Researcher: What surface does this minibinder cover on SarZ, the HTH-type transcriptional regulator from Clostridia?

The target sequence is: MQLNQNSIEDILFEYVEQFRLIISPETWGNVLMECSKNEMLVLLFLYRKGESNMSQVAEYLNTPLNTATGIITRMENKKMVSRNRNSDDKRVVTIILTDIGKQQIDGIIKNFARYGQRLMDDLTQDELKILMCVMDKVLNMLRDVQHQDNQEMTKKIRKIPIE

The starting binder is: PSEEEREEARRVIAEKKEQIGIIYAILLELAGDSDRAWQKVLPFHYLSAMVVSKYLKEEKGVSEEEARKFADDVFDEFLALSQ

The predicted pose of the binder on its target:
């Protein structure tokens, strides 16, 4: 196989496009096709966290509180989330996924997990080690590129948490 | 497990979290800014998390509980990078 060194990014783009073309729109479900990025982020955030309040949503999205409130209202209208007000203290409002919202996300995750599991079942130990080795080499190369660009294109890479 | 084995597992887990974070940042940039670009990245998140979790368990002796925590932490980082 002959690869143009300058075409590595083109190969990565081709993989992304081929994966999208293979996975049908029905696999993604209607919720992903109708949700904005911020709405999808809230769905995933609530799926991970279980429940939240409006301040936590606003903090996660890095938006003003009134913007987060508008997003939640739109998602309620789509029946993906609901607000529960504490009967003892009306100031306590929790936001949760509805059954519809949970089922949509759960279905999508299960589909991807099923495809991933079939791949994992087919991978040998040697293939897995090779994948990790290739991943290490690619990332070291890309890290070198990022160091060269760090001074001129700091906005190109969002801040990556280092623990 | 010994203290050395626990420390090595923590070191490897931290290394893999950093590596996956770099992959996610690059994939998000390559996919562009459209709402549909996210649909391109989410499957790779699950695939990469599954592959690395399998490696941690089978080659580095990471427990099932630790591998699940790794996957959760990687998902949290994916959410943070996506905002």
């Amino acid at each position: 196989m002959q690869l143009n060194q300058n075409s590595i990014e083109d190969i990565l783009f081709e993989y992304v496009e081929q994966f999208r073309l293979i996975i049908s729109p029905e696999t993604w479900g209607n919720v992903l096709m109708e949700c904005s990025k911020n709405e999808m982020l809230v769905l995933l955030f609530l799926y991970r966290k279980g429940e939240s309040n409006m301040s936590q949503v606003a903090e996660y999205l890095n938006t003003p509180l009134n913007t987060a409130t508008g997003i939640i209202t739109r998602m309620e209208n789509k029946k993906m989330v609901s607000r529960n007000r504490n009967s003892d203290d009306k100031r306590v409002v929790t936001i949760i996924l509805t059954d519809i919202g949970k089922q949509q996300i759960d279905g999508i995750i299960k589909n991807f997990a099923r495809y991933g599991q079939r791949l994992m079942d087919d991978l040998t130990q040697d293939e897995l080690k090779i994948l990790m080795c290739v991943m290490d080499k690619v990332l070291n190369m890309l890290r070198d590129v990022q160091h060269q660009d760090n001074q001129e294109m700091t906005k190109k890479i969002r801040k990556i948490p280092i623990e | 497990p010994s203290e050395e084995e626990r420390e090595e597992a923590r070191r490897v887990i931290a290394e893999k979290k950093e590596q996956i974070g770099i992959i996610y940042a690059i994939l998000l940039e390559l996919a562009g800014d459209s709402d549909r670009a996210w649909q391109k990245v989410l499957p790779f998140h699950y695939l990469s998390a599954m592959v690395v979790s399998k490696y941690l368990k089978e080659e580095k002796g990471v427990s099932e509980e630790e591998a699940r925590k790794f996957a959760d932490d990687v998902f949290d980082e994916f959410l943070a990078l996506s905002q």

Modeller: It covers a broad, mostly helical surface, where hydrophobic target residues such as Trp28, Leu44, Phe112, Met120 and Met132 mix with charged ones such as Arg48 and Asp136. The binder has 83 residues in three helices, with helix 2 supplying most of the interface. Every structure and binding outcome here is computed, and none comes from measurement.

Researcher: The first trial makes the binder substitutions Arg36→Asp in helix 2 and Leu79→Ile in helix 3. What happens?

Modeller: The design is predicted to bind worse, so the start remains the running best. Arg36 has no stable contact, while Leu79 rests against target Leu44 and Tyr60. The variant cannot be placed reliably, so its contacts offer no explanation.

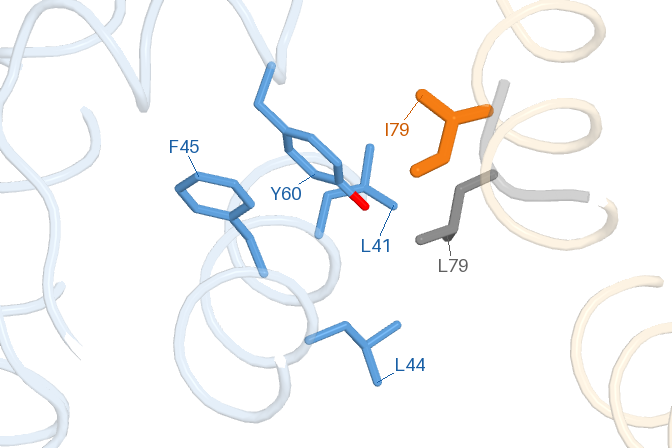
Leu79→Ile, with the old side chain gray, the new one orange, and target residues including Leu44 and Tyr60 blue. Each close-up shows one of several predicted models, with close polar atoms joined by dashes; the text counts only contacts that most of the models share.

Researcher: What about Glu29→Ile, Leu42→Ile and Asp76→Phe, one in each helix?

Modeller: Predicted affinity decreases. Originally, Glu29 has no lasting contact, Leu42 meets target Phe112, and Asp76 forms a salt bridge with target Arg48. Phenylalanine cannot supply that charge, a possible cause, but the new binding arrangement is uncertain.

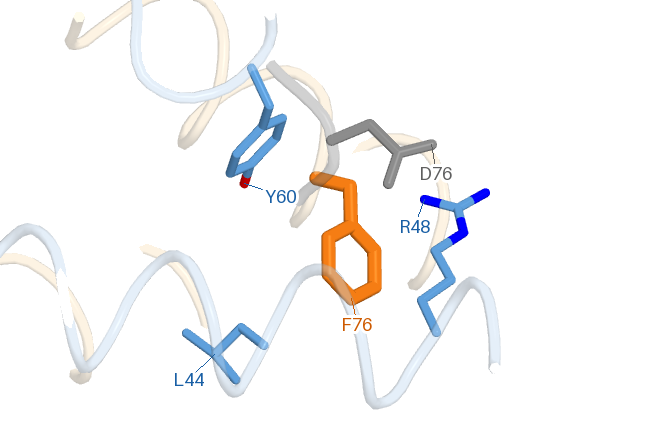
Asp76→Phe beside target Leu44, Arg48 and Tyr60.

Researcher: And Lys40→Ile and Pro43→Met in helix 2, with Ala67→Ile in helix 3?

Modeller: These are expected to enhance affinity, and all three enter the running best. The binder shifts, and position 40 trades a salt bridge with target Glu17 for packing against target Ile23 and Trp28. Met43 keeps proline's contacts with target Trp28 and Phe112 and adds Tyr115, while position 67 stays out of contact. Nonpolar side chains plausibly suit this aromatic patch, and removing proline may steady the helix, but no substitution is tested alone.

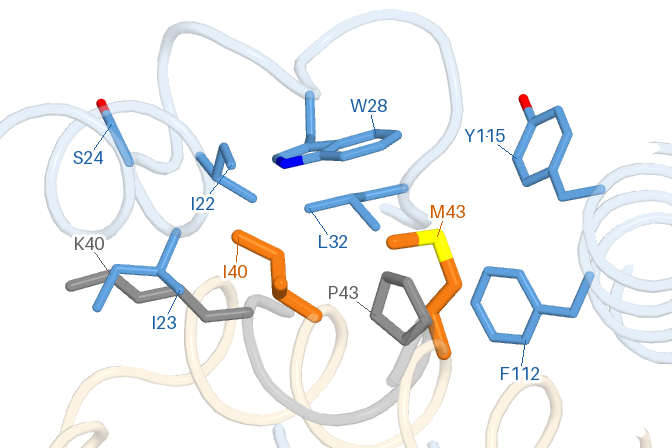
Lys40→Ile and Pro43→Met among target Ile23, Trp28, Phe112 and Tyr115.

Researcher: From there, how do Gln39→Leu and Met43→Phe fare?

Modeller: Predicted affinity is essentially unchanged, and neither is kept. Phe43 meets the same aromatic residues as methionine. Leu39 still touches target Leu32, but gives up glutamine's contact with target Met40 and its hydrogen bond to the backbone of target Met33.

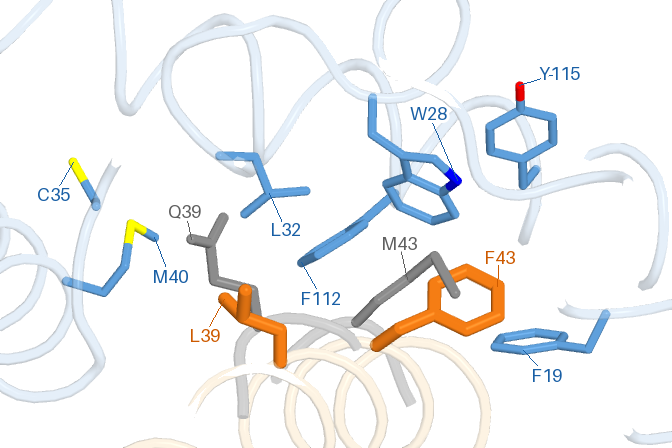
Gln39→Leu and Met43→Phe near target Trp28, Leu32, Met40 and Phe112.

Researcher: What do Gln19→His in helix 1 and Met43→Lys do?

Modeller: They are expected to reduce affinity. His19 keeps the hydrogen bond to target Asp136 and adds one to Asn140, while Lys43 loses target Tyr115. Putting a charge among aromatic rings may cost more than the added bond returns.

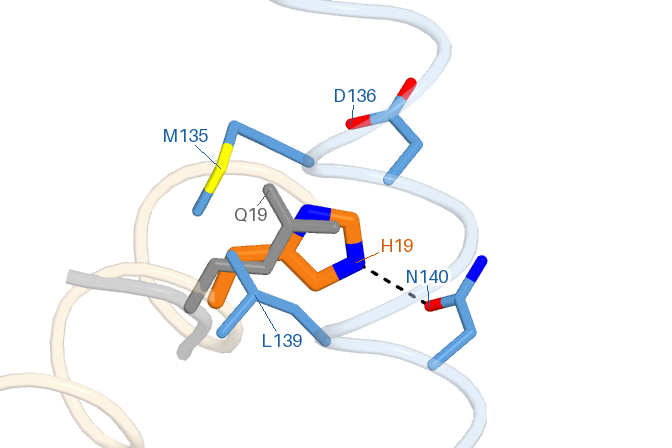
Gln19→His beside target Asp136, Leu139 and Asn140.

Researcher: Near the binder's C-terminus, what comes of Leu79→Met and Gln83→Ile?

Modeller: The design is level by the score, so the running best stands. Met79 adds target Leu41 and Leu44 to its Tyr60 contact. Ile83 exchanges a hydrogen bond to the backbone of target Tyr60 for packing along Tyr60, Leu61 and Asn62, perhaps an even trade.

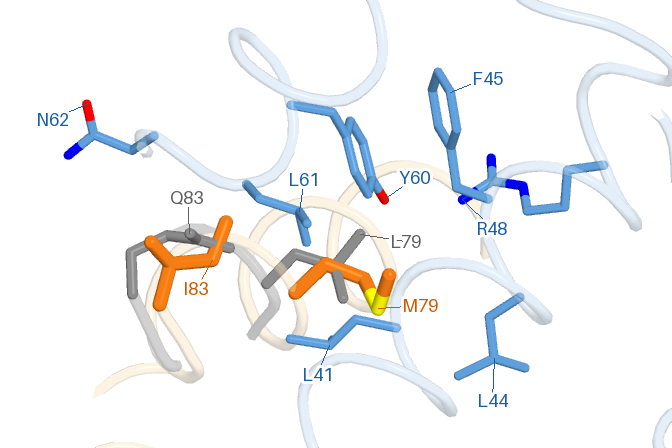
Leu79→Met and Gln83→Ile with target Leu41, Leu44, Tyr60, Leu61 and Asn62.

Researcher: How about Asp35→Tyr in helix 2, with Phe75→Ile and Asp76→Tyr in helix 3?

Modeller: That combination is inferior by the score. The binder shifts, and position 35 moves its hydrogen bonding from the backbone of target Lys37 to those of Leu32 and Cys35. Ile75 loses phenylalanine's contacts with target Leu44 and Arg48, and Tyr76 touches that arginine without a salt bridge. A looser hold by helix 3 could be responsible.

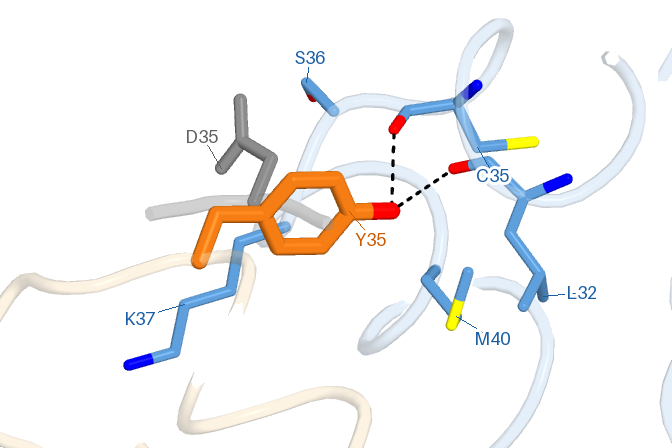
Asp35→Tyr near target Leu32, Cys35 and Lys37.

Researcher: What follows from Arg36→Phe, Tyr55→Gln and Gln83→Asn?

Modeller: Predicted affinity decreases sharply, and the binder has no dependable placement. In the running best, Arg36 pairs with target Glu34, Tyr55 in helix 2 lies against target Leu128 and Met132, and Gln83 bonds to the backbone of target Tyr60. Disturbing any of these might contribute.

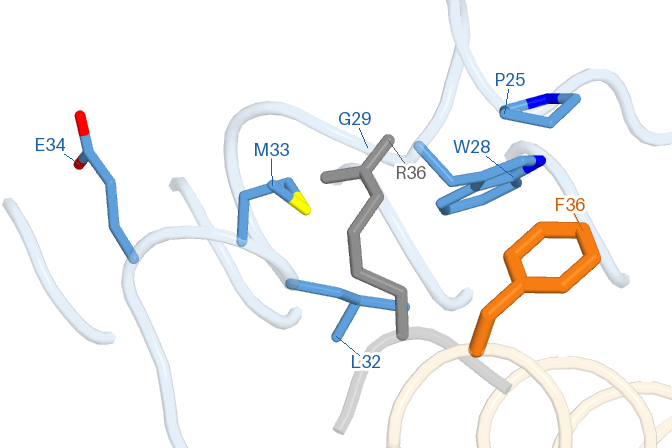
Arg36→Phe near target Pro25, Leu32 and Glu34.

Researcher: And Tyr55→Asp with Glu58→Val, both in helix 2?

Modeller: This design is predicted to bind far worse, again with an uncertain arrangement. Glu58 only grazes target Gln125, whereas Asp55 replaces a ring with a charge where target Leu128 and Met132 offer hydrophobic surface. Both large setbacks remove Tyr55, which suggests that it matters without isolating it.

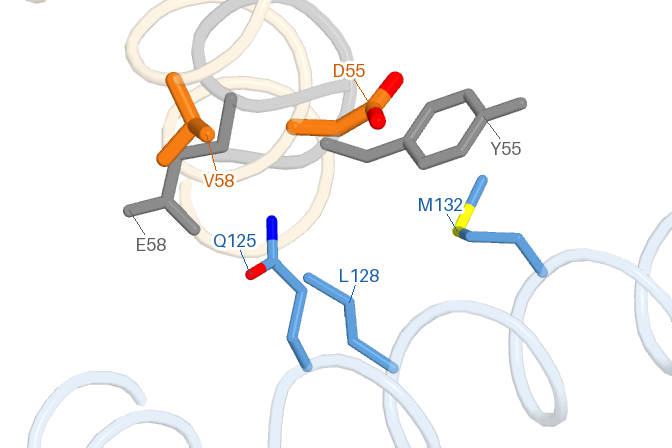
Tyr55→Asp and Glu58→Val beside target Gln125, Leu128 and Met132.

Researcher: In helix 1, what is the effect of Gln19→Trp and Leu30→Val?

Modeller: Predicted affinity holds steady, and they are not carried forward. Trp19 preserves the hydrogen bond to target Asp136 and the Leu139 contact, and also reaches target Met135. Val30 loses only a faint touch on target Phe19. Position 19 seems to have room for a larger hydrogen bond donor.

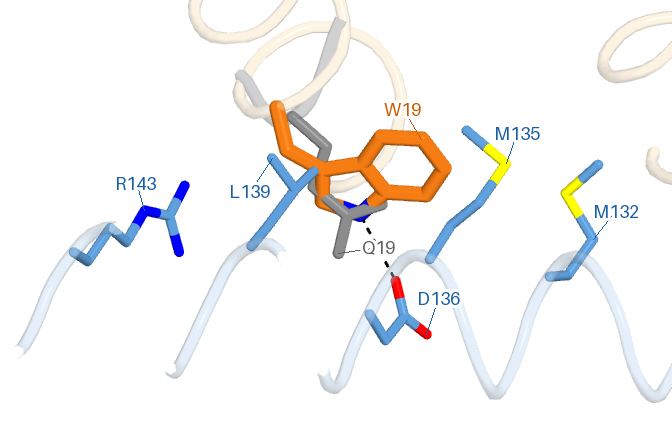
Gln19→Trp with target Met135, Asp136 and Leu139.

Researcher: What about Gln19→Asp, with Lys54→Glu in helix 2?

Modeller: The pair is expected to reduce affinity greatly. Asp19 gains a salt bridge with target Arg143 but puts a negative charge beside target Asp136, formerly a hydrogen bond partner. Glu54 retains lysine's contacts with target Met120 and Leu128, while binder Glu59 loses its salt bridge to target Lys129. Unfavorable electrostatics is a likely explanation.

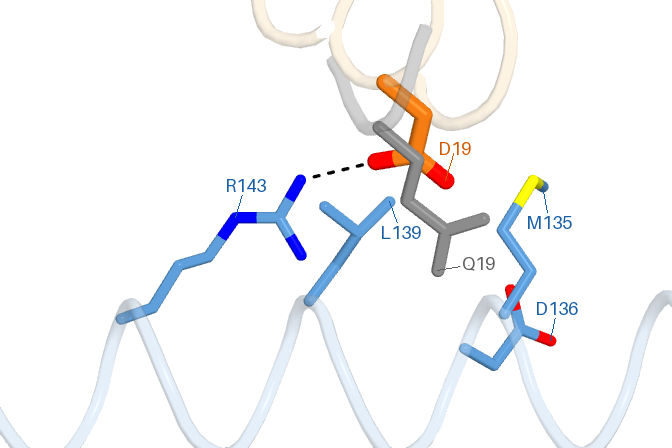
Gln19→Asp near target Asp136, Leu139 and Arg143.

Researcher: How does Met43→Phe do alongside Val51→Leu in helix 2?

Modeller: Predicted affinity increases, and both join the running best. Phe43 keeps its aromatic neighbours and adds target Val31. Position 51 retains target Met120 and exchanges Leu119 and Leu123 for Leu128. The pair may fill the hydrophobic surface better. Phe43 brings no gain when paired with Leu39, but that does not settle which substitution helps here.

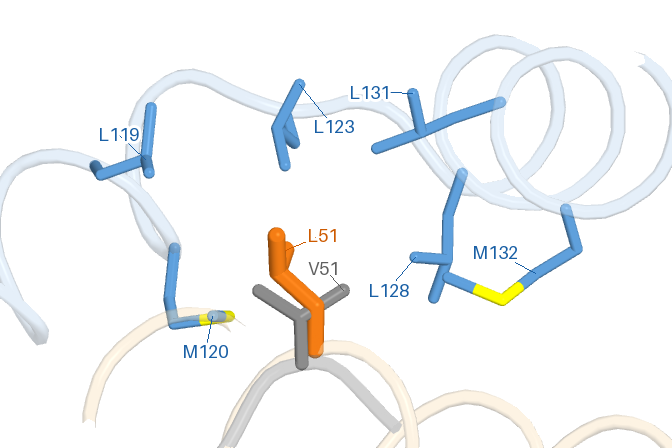
Val51→Leu among target Leu119, Met120, Leu123 and Leu128.

Researcher: What happens with the binder's Ile23→Met and Arg36→Tyr?

Modeller: The design is predicted to bind about as well, and is set aside. Where arginine touches target Pro25, Tyr36 also meets target Ile23, Trp28 and Leu32 and bonds to the target backbone. In helix 1, Met23 loses target Leu139 and only brushes Met135, so gains and losses may cancel.

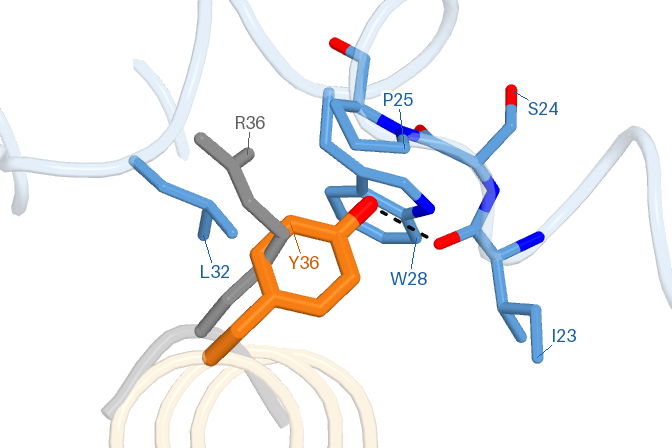
Arg36→Tyr with target Ile23, Ser24, Pro25, Trp28 and Leu32.

Researcher: And Leu51→Ala with Phe75→Leu?

Modeller: There is little change in predicted affinity, so the running best stays. Ala51 keeps target Met120 but loses Leu128, and position 75 moves from target Leu44 to Arg48. Binder Lys16 gains target Met132. The contacts do not clearly explain why the smaller side chains are tolerated.

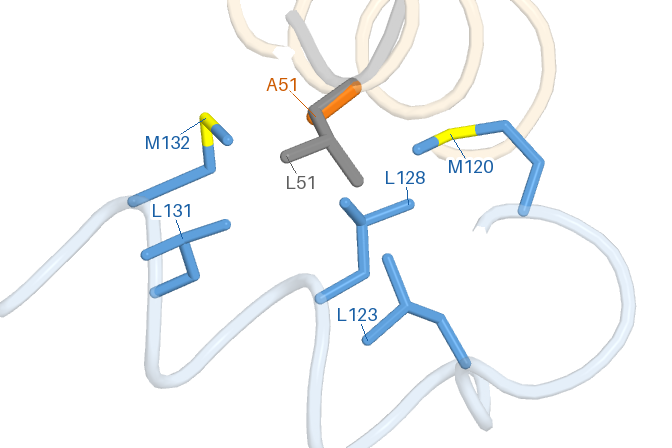
Leu51→Ala near target Met120, Leu128 and Met132.

Researcher: What of Glu18→Arg in helix 1 and Phe44→Leu in helix 2?

Modeller: The result is comparable by the score, and neither is adopted. Position 18 loses its salt bridge with target Arg143, and position 44 loses target Trp28. Both contacts therefore appear dispensable in this setting.

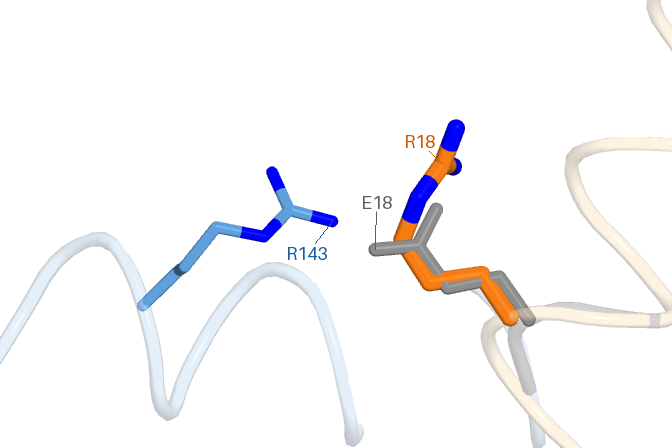
Glu18→Arg and target Arg143.

Researcher: Midway along helix 2, how do Tyr46→Ile and Met50→Asn fare?

Modeller: They are predicted to make binding worse. Ile46 keeps target Phe112 but loses Ala113. Met50 lies over target Gly116, whereas Asn50 meets target Met120. Alanine and glycine leave room on a helix surface, which the larger original side chains probably cover better.

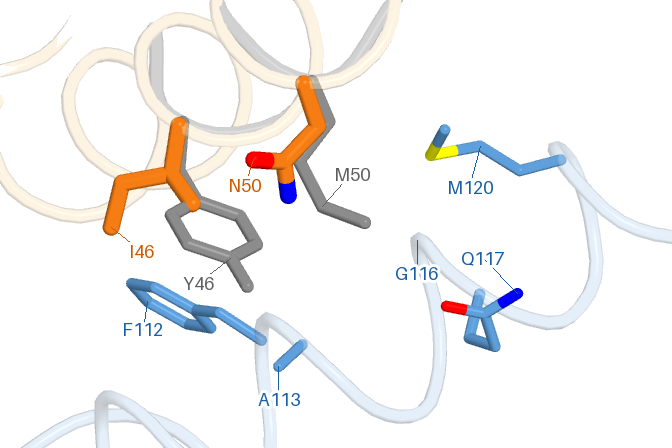
Tyr46→Ile and Met50→Asn along target Phe112, Ala113, Gly116 and Met120.

Researcher: What do Leu42→Val and Glu58→Asp give?

Modeller: The design is superior by the score and becomes the running best. Val42 still meets target Phe112, and Asp58 still skims target Gln125, though no longer Leu128. Elsewhere, binder Gln39 gains packing with target Met33, binder Asp72 a salt bridge with target Arg48, and binder Phe78 a contact with target Leu44. The shorter side chains may let other residues settle closer.

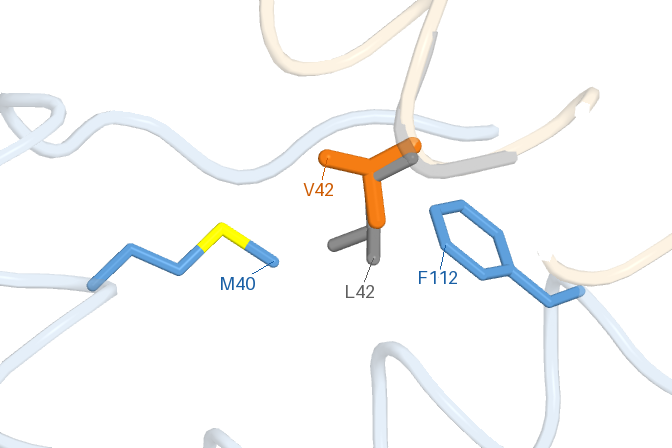
Leu42→Val beside target Met40 and Phe112.

Researcher: And Tyr46→Val with Leu51→Val?

Modeller: Predicted affinity decreases, so neither is kept. Val46 retains target Phe112 but loses Ala113, and Val51 retains target Met120 but loses Leu128. Binder Gln39 also loses its bond to the backbone of target Cys35. Since alanine is tolerated at 51, losing Tyr46 is the likelier cause, although valine's weak preference for helices could matter at either site.

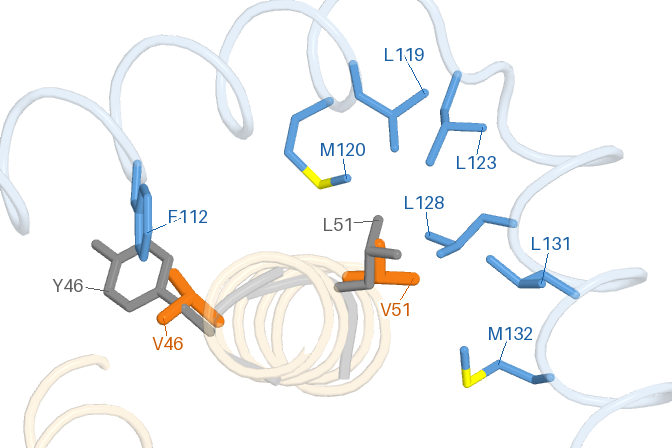
Tyr46→Val and Leu51→Val near target Phe112, Met120 and Leu128.

Researcher: Which design is best overall?

Modeller: It carries Lys40→Ile, Leu42→Val, Pro43→Phe, Val51→Leu, Glu58→Asp and Ala67→Ile. It is predicted to bind far better than the start, with a confidently modelled interface.

Its sequence is: PSEEEREEARRVIAEKKEQIGIIYAILLELAGDSDRAWQIVVFFHYLSAMLVSKYLKDEKGVSEEEIRKFADDVFDEFLALSQ

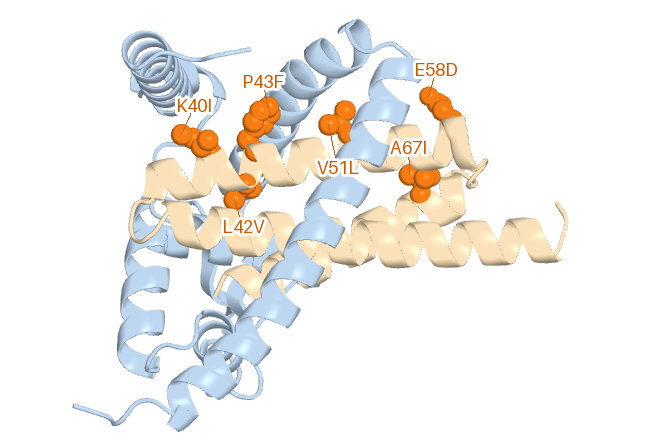
The final complex, with the target pale blue, the binder pale orange, and side chains that differ from the start as orange spheres.

Researcher: So what does this target want from a binder?

Modeller: The predictions favor a hydrophobic face along helix 2. Binder Ile40, a compact Val42 and methionine or phenylalanine at 43 suit the patch of target Trp28, Phe112 and Tyr115. Large side chains at binder Tyr46 and Met50 cover target Ala113 and Gly116. A nonpolar residue at 51 and the ring of Tyr55 continue the face across target Met120, Leu128 and Met132.

Around that face, the predictions favor matched polar groups: a hydrogen bond donor at binder position 19 for target Asp136, and acids at 72 and 76 for target Arg48. They disfavor designs with an acid at both 19 and 54, lysine at 43, smaller branched residues at 46, glutamine or aspartate at 55, or an aromatic at 76. These preferences are inferred from combined substitutions, and added contacts alone do not guarantee higher predicted affinity.